Q: The target is phosphoglycerate mutase from Clostridium, with this sequence: MNVGLIRHFKVDYRKSFFMTSKEFKNWEENYNISGVIRKDVELMGINWDKCYSSTLIRAITTAQHVYNDDIIQNDLIRETIIDPIFKSNLKLPYWFWAISGRIAWYFNHKSQQENKIITKEKAEKFVDLLLNEARKEGTENILIFTHGFFMYSLQKELKKRSFTGKLIYSPKNGILYLYKK

The starting binder is a nanobody, numbered sequentially along its chain: QVQLQESGGGLVQAGGSLRLSCAASGRDVRRYTMGWFRQAPGKEREFVAAIFARVTATYDADSVKGRFAISRDNAKNTVYLQMNSLKPEDTAVYYCAAEEWGGHIFRPSSYEYWGQGTQVTVSS

A: However plausible they seem, all the structures and binding effects here are predictions, not measurements.

Q: For the first round, tell me whether D28T, in the binder's CDR1, affects predicted binding.

A: It seems to: predicted binding improves, and D28T enters the baseline. Neither the aspartate nor the threonine keeps a steady hold on the target, so the contacts don't explain the gain. Removing a negative charge may help a loop that approaches the target's acidic D69 and D70.

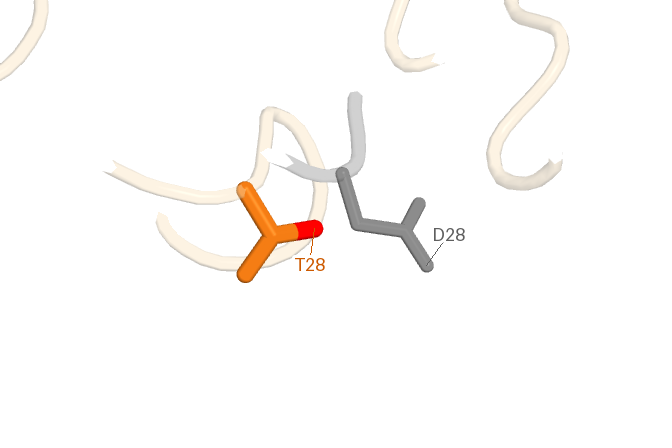
D28T is shown with the old side chain gray and the new one orange; target residues, blue in close-ups, are too distant to appear here. Here and below, any dashes link polar atoms that lie close in one sampled model; the text goes by what most predictions agree on, which may be fewer bonds.

Q: With R54W in CDR2 and F106K in CDR3, does the modelled binder become less sticky toward the target?

A: Yes, far less sticky in the prediction, so both are dropped. In the baseline, binder R54 hydrogen-bonds to the backbone of target Q64 and Y67, lies against N68 and D69, and pairs backbone to backbone with I71. Binder F106 rests on target I33. The variant has no reliable pose. Tryptophan cannot reproduce arginine's spread of hydrogen bonds, and lysine brings charge to a greasy contact, so either could be responsible.

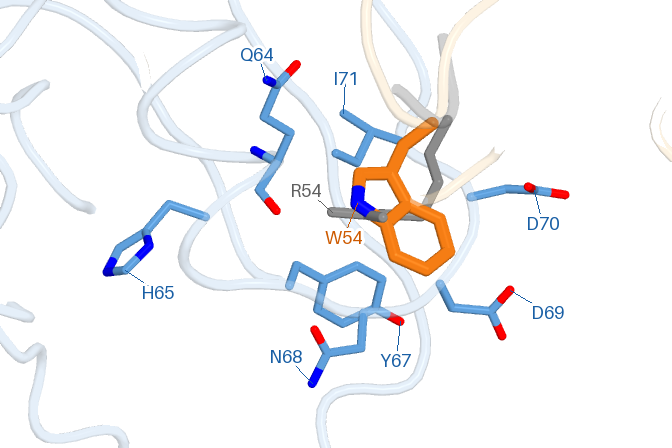
R54W is shown with the variant laid onto the earlier pose, beside target Q64, H65 and Y67 through I71.

Q: Do G103M and H104R, both in CDR3, bring about stronger predicted binding than the baseline's?

A: No, predicted binding weakens, and the baseline stands. Binder G103 only grazes target G35, whereas methionine makes a backbone hydrogen bond with V36 and leans on V36, R38 and H65. Binder residue 104 trades its contact with target S34 for one with G35 and a salt bridge to D12. However, binder A53 loses target Q64, and binder W101 loses target R38. The new contacts may come at the expense of more useful ones.

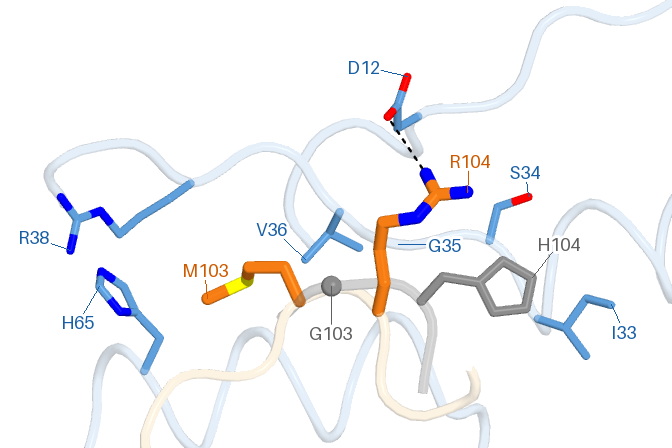
G103M and H104R are shown with target D12, I33 through V36, R38 and H65.

Q: Tell me whether Y59H, in CDR2, affects computed binding.

A: It doesn't appear to: computed binding is about the same, so Y59 stays. Either ring sits against target I57, which binder F106 also reaches in the variant. A smaller, more polar ring seems adequate here.

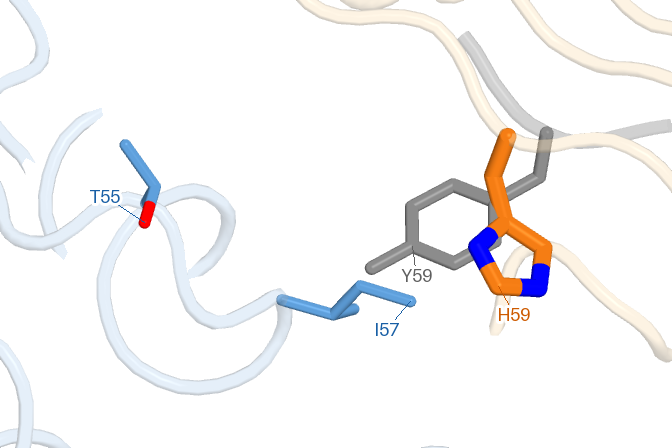
Y59H is shown beside target T55 and I57.

Q: With G102Y in CDR3, is the binder expected to become less sticky?

A: No, it is predicted to be about equally sticky, and G102 stays. The glycine's backbone hydrogen bond with target V36 gives way to tyrosine contacts with target Q64 and H65. Binder V55 and F106 pick up target Q73 and I57 respectively, while binder A53 loses target Q64. The gains and losses plausibly cancel.

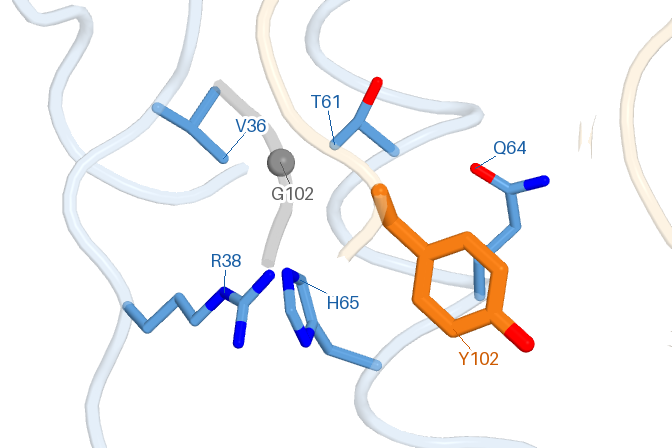
G102Y is shown among target V36, R38, T61, Q64 and H65.

Q: Does R54A, in CDR2, bring about stronger predicted binding than the baseline's?

A: No, predicted binding weakens sharply, with no dependable placement on the target, and R54 stays. Alanine keeps the backbone that pairs with target I71, but cannot reach the backbone of Q64 and Y67 or cover N68 and D69. Because this substitution comes alone, it points to the arginine side chain as an anchor, probably donating hydrogen bonds to carbonyls exposed where the target's helix ends.

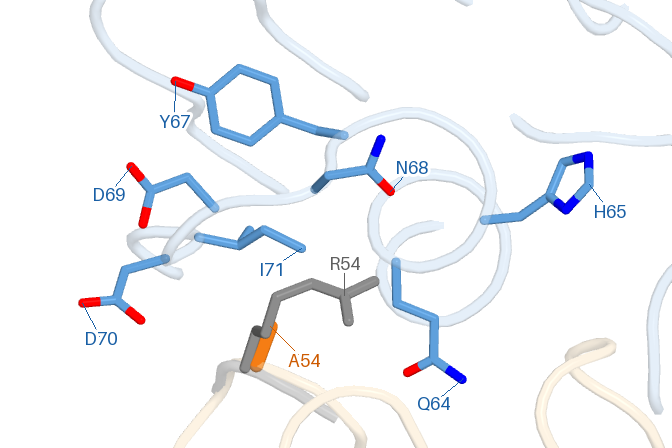
R54A is shown with the variant laid onto the earlier pose, near target Q64, H65 and Y67 through I71.

Q: Tell me whether G103Y and F106I, together in CDR3, affect modelled binding.

A: They seem to: modelled binding weakens, and neither is kept. Binder Y103 and H104 both gain hydrogen bonds to the backbone of target G35, but I106 only brushes target I33, where phenylalanine sits snugly. The cost could lie in that looser hydrophobic contact or in giving up a flexible glycine; this round cannot separate them.

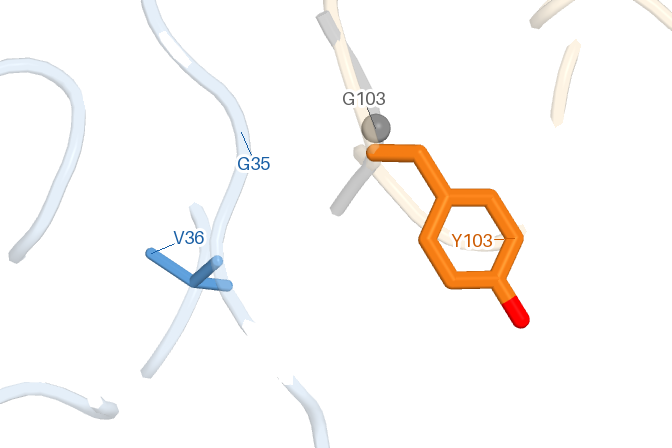
G103Y is shown with target G35 and V36.

Q: With V55Y in CDR2 and E99Q in CDR3, does the binder become less sticky in the prediction?

A: Yes, it is predicted to be much less sticky, and the baseline holds. Binder V55 nestles against target I71, while binder E99 has no lasting target contact. No trustworthy pose emerges for the variant. Tyrosine may be too bulky for the valine's space, though losing the glutamate's charge could also disturb the binder's own loop.

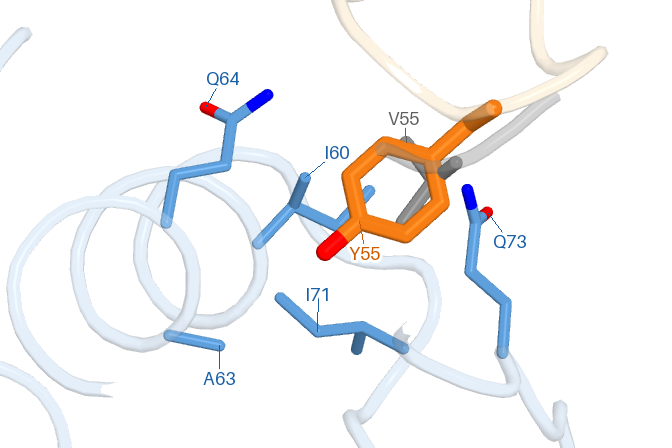
V55Y is shown among target I60, A63, Q64, I71 and Q73.

Q: Do R30N in CDR1 and F106Y in CDR3 bring about stronger computed binding?

A: No, computed binding weakens greatly and the pose becomes uncertain, so both are discarded. Binder R30 forms salt bridges with target D69 and D70, which a short, neutral asparagine cannot replace. F106Y adds a polar hydroxyl to the ring that meets target I33. Either change, or both, could contribute.

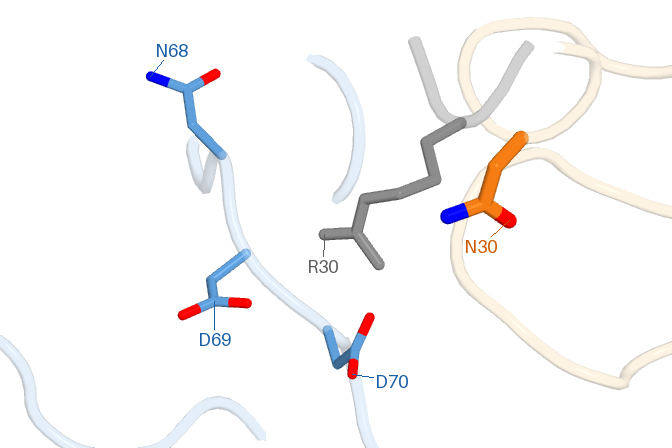
R30N is shown near target N68, D69 and D70.

Q: Tell me whether F52L and R54F, both in CDR2, affect predicted binding.

A: They seem to: predicted binding falls steeply, with no convincing complex, and the baseline is unchanged. Binder F52 covers I57, I60 and T61 on the target's helix, a surface leucine may fill less well. Phenylalanine at 54 has no side-chain donors for the backbone of target Q64 and Y67. Given R54A, losing arginine could be enough, so the effect of F52L remains unknown.

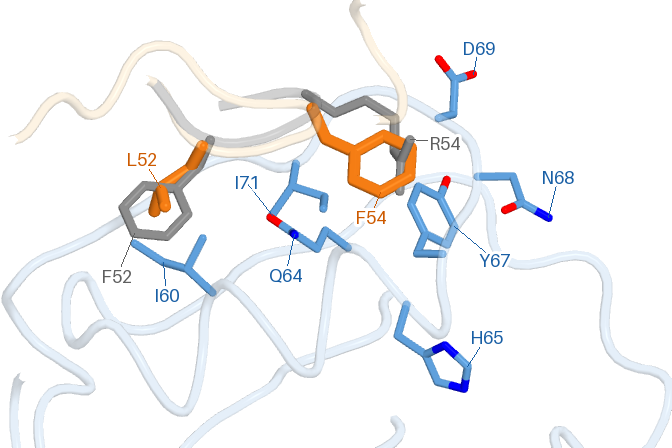
F52L and R54F are shown with the variant laid onto the earlier pose, beside target I60, Q64, H65, Y67, N68, D69 and I71.

Q: With T56Q in CDR2, does the modelled binder become less sticky?

A: No, it is predicted to become stickier, and T56Q joins D28T in the baseline. The threonine hydrogen-bonds to target Q73; the glutamine does so through its own backbone, and neighbouring binder V55 now settles against Q73 too. The benefit may therefore come from how this stretch sits, more than from the new amide group.

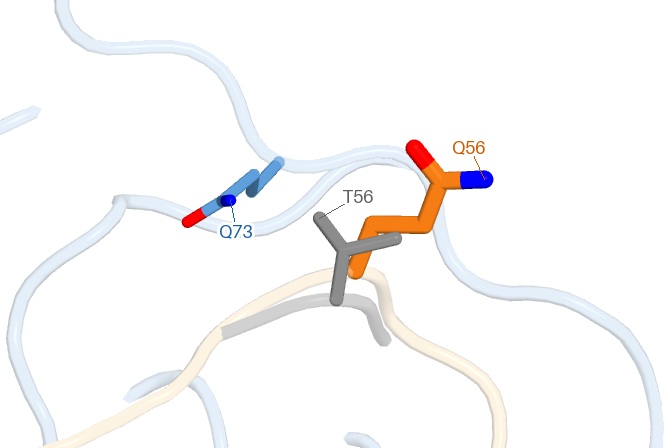
T56Q is shown beside target Q73.

Q: Do A57L in CDR2 and W101G in CDR3 bring about stronger predicted binding than this new baseline's?

A: No, predicted binding weakens, and neither carries forward. Leucine presses against target I60 and Q73, which alanine scarcely reaches, and binder V55 gains target I60. Binder A53 swaps its packing against target Q64 for a backbone hydrogen bond. But glycine gives up the tryptophan's contacts with target R38 and H65 and merely skims Q64. Losing that broad ring may outweigh the gains, though neither substitution is isolated.

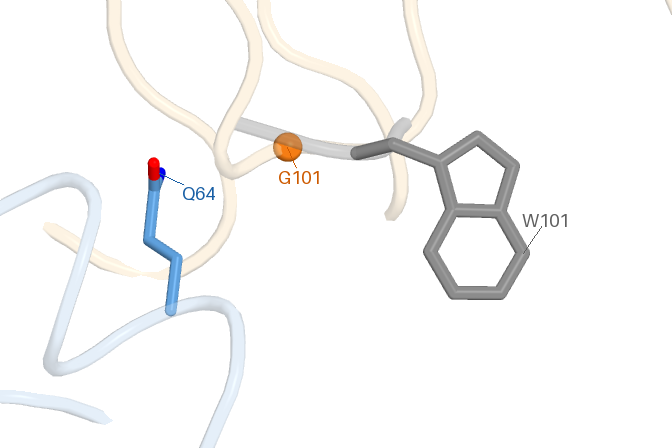
W101G is shown near target Q64, with the old binder laid onto the new pose.

Q: Tell me whether R54L, in CDR2, affects computed binding.

A: It seems to: computed binding is far weaker, with no well-defined pose, so R54 remains. Leucine offers some of arginine's hydrocarbon bulk, but no side-chain hydrogen bonds to target Q64 and Y67 and no positive charge beside D69. Together with the alanine, tryptophan and phenylalanine variants, this suggests that bulk alone cannot serve here.

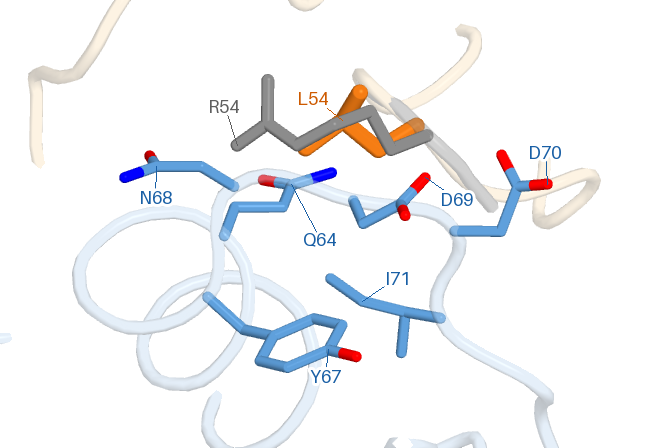
R54L is shown with target Q64 and Y67 through I71.

Q: With A57D in CDR2 and I105M in CDR3, is the binder expected to become less sticky?

A: Yes, far less sticky by prediction, and both are set aside. Binder A57 lies at the fringe of target I60 and Q73, and binder I105 at the fringe of target I57. Such light contacts don't explain so large a drop, and the variant cannot be placed reliably. One possibility is that aspartate pays to shed water beside hydrophobic I60, but methionine may contribute too.

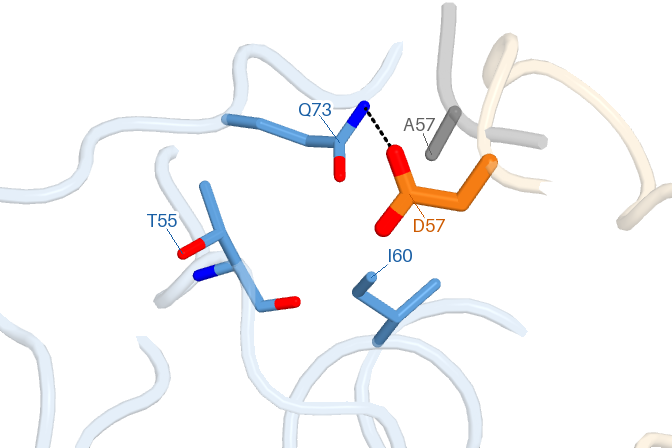
A57D is shown near target T55, I60 and Q73.

Q: Does F106L, in CDR3, bring about stronger modelled binding than the baseline's?

A: No; modelled binding roughly matches the baseline, which keeps F106. Leucine still rests on target I33. Binder Y59 and I105 also close in on that residue, with I105 adding a backbone hydrogen bond, while binder W101 loses target H65. An aromatic ring seems dispensable at 106 if another hydrophobic side chain maintains the contact.

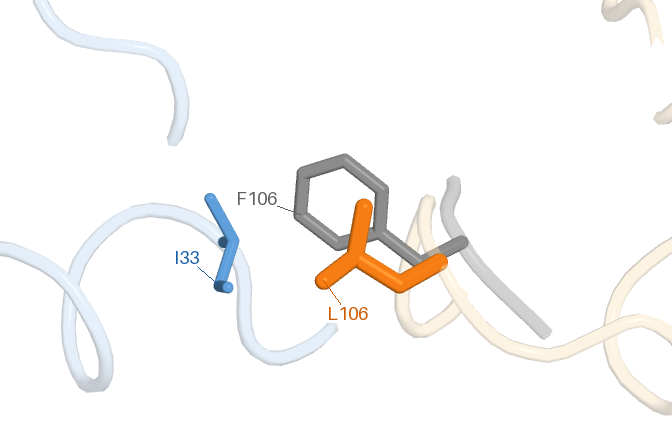
F106L is shown beside target I33.

Q: Tell me whether R30N on its own affects predicted binding.

A: It seems to: predicted binding weakens, so CDR1 keeps R30. The salt bridges to target D69 and D70 vanish, leaving only a glancing contact with D70, which supports a role for charge pairing. The drop is smaller than with R30N and F106Y together. That hints at an added cost from the tyrosine, although the baseline now also includes T56Q.

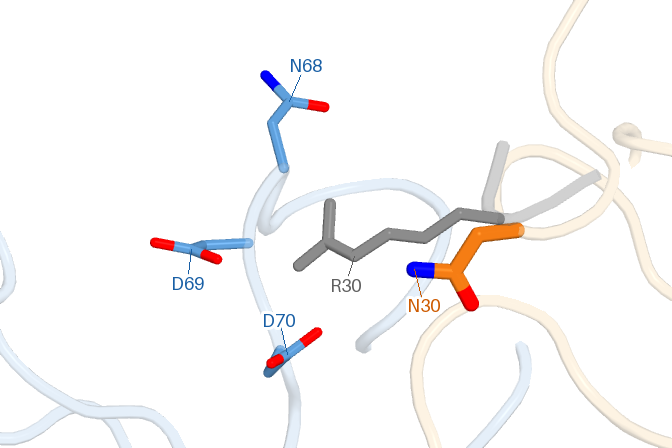
R30N is shown with target N68, D69 and D70.

Q: With E100I and W101Y, both in CDR3, does the modelled binder become less sticky?

A: No, it is predicted to become stickier, and both enter the baseline. Binder E100 has no stable target contact, and W101 lies against target R38 and H65. In the variant, I100 and Y101 both hydrogen-bond to R38 through their backbones. Binder A53 gains a backbone hydrogen bond to target Q64, while binder F52 loses target I57. The pair may turn the loop's carbonyls toward the arginine, but neither substitution can take the credit alone.

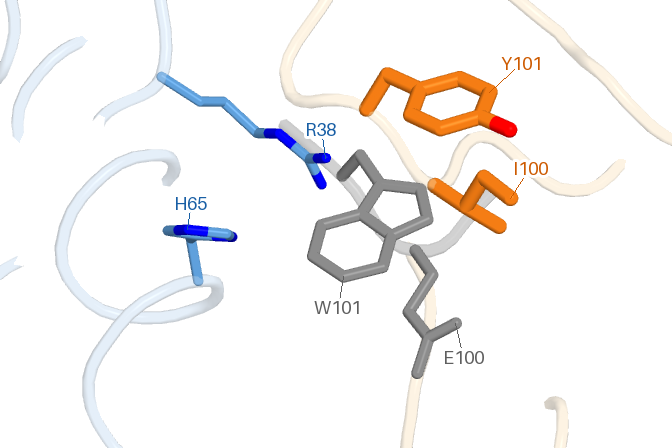
E100I and W101Y are shown with target R38 and H65.

Q: Which design comes out best overall?

A: The one carrying D28T, T56Q, E100I and W101Y. It is predicted to bind far better than the starting design, and its interface is modelled with confidence. Its sequence is: QVQLQESGGGLVQAGGSLRLSCAASGRTVRRYTMGWFRQAPGKEREFVAAIFARVQATYDADSVKGRFAISRDNAKNTVYLQMNSLKPEDTAVYYCAAEIYGGHIFRPSSYEYWGQGTQVTVSS

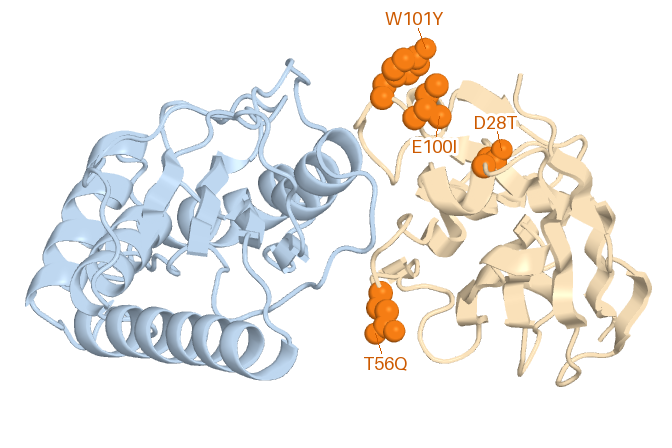
The whole final complex is shown with the target pale blue, the binder pale orange and the side chains that differ from the start as orange spheres.

Q: What does this target want from a binder?

A: The predictions most clearly favor arginine at binder position 54, bonding to the backbone of target Q64 and Y67, and another at 30, pairing with target D69 and D70. Nearby at binder position 28, they prefer threonine to aspartate.

They also favor covering the target's hydrophobic residues: binder F52 on target I60, V55 on target I71, Y59 and I105 on target I57, and F106 on target I33 and I57. Histidine at 59 and leucine at 106 are tolerated. Hydrogen bonds complete the interface, from binder T33 to target Q64 and from the binder's backbone to target Q64, Q73, R38 and V36. Glutamine at 56, and isoleucine at 100 paired with tyrosine at 101, appear to support that arrangement.

The predictions argue against replacing either arginine with the uncharged residues tried. Less certainly, since these come only in pairs, they disfavor bulk at 55 or 103, aspartate at 57, glycine at 101, and a charged or more polar side chain at 106. Extra contacts alone do not ensure better predicted binding, especially when existing ones are lost.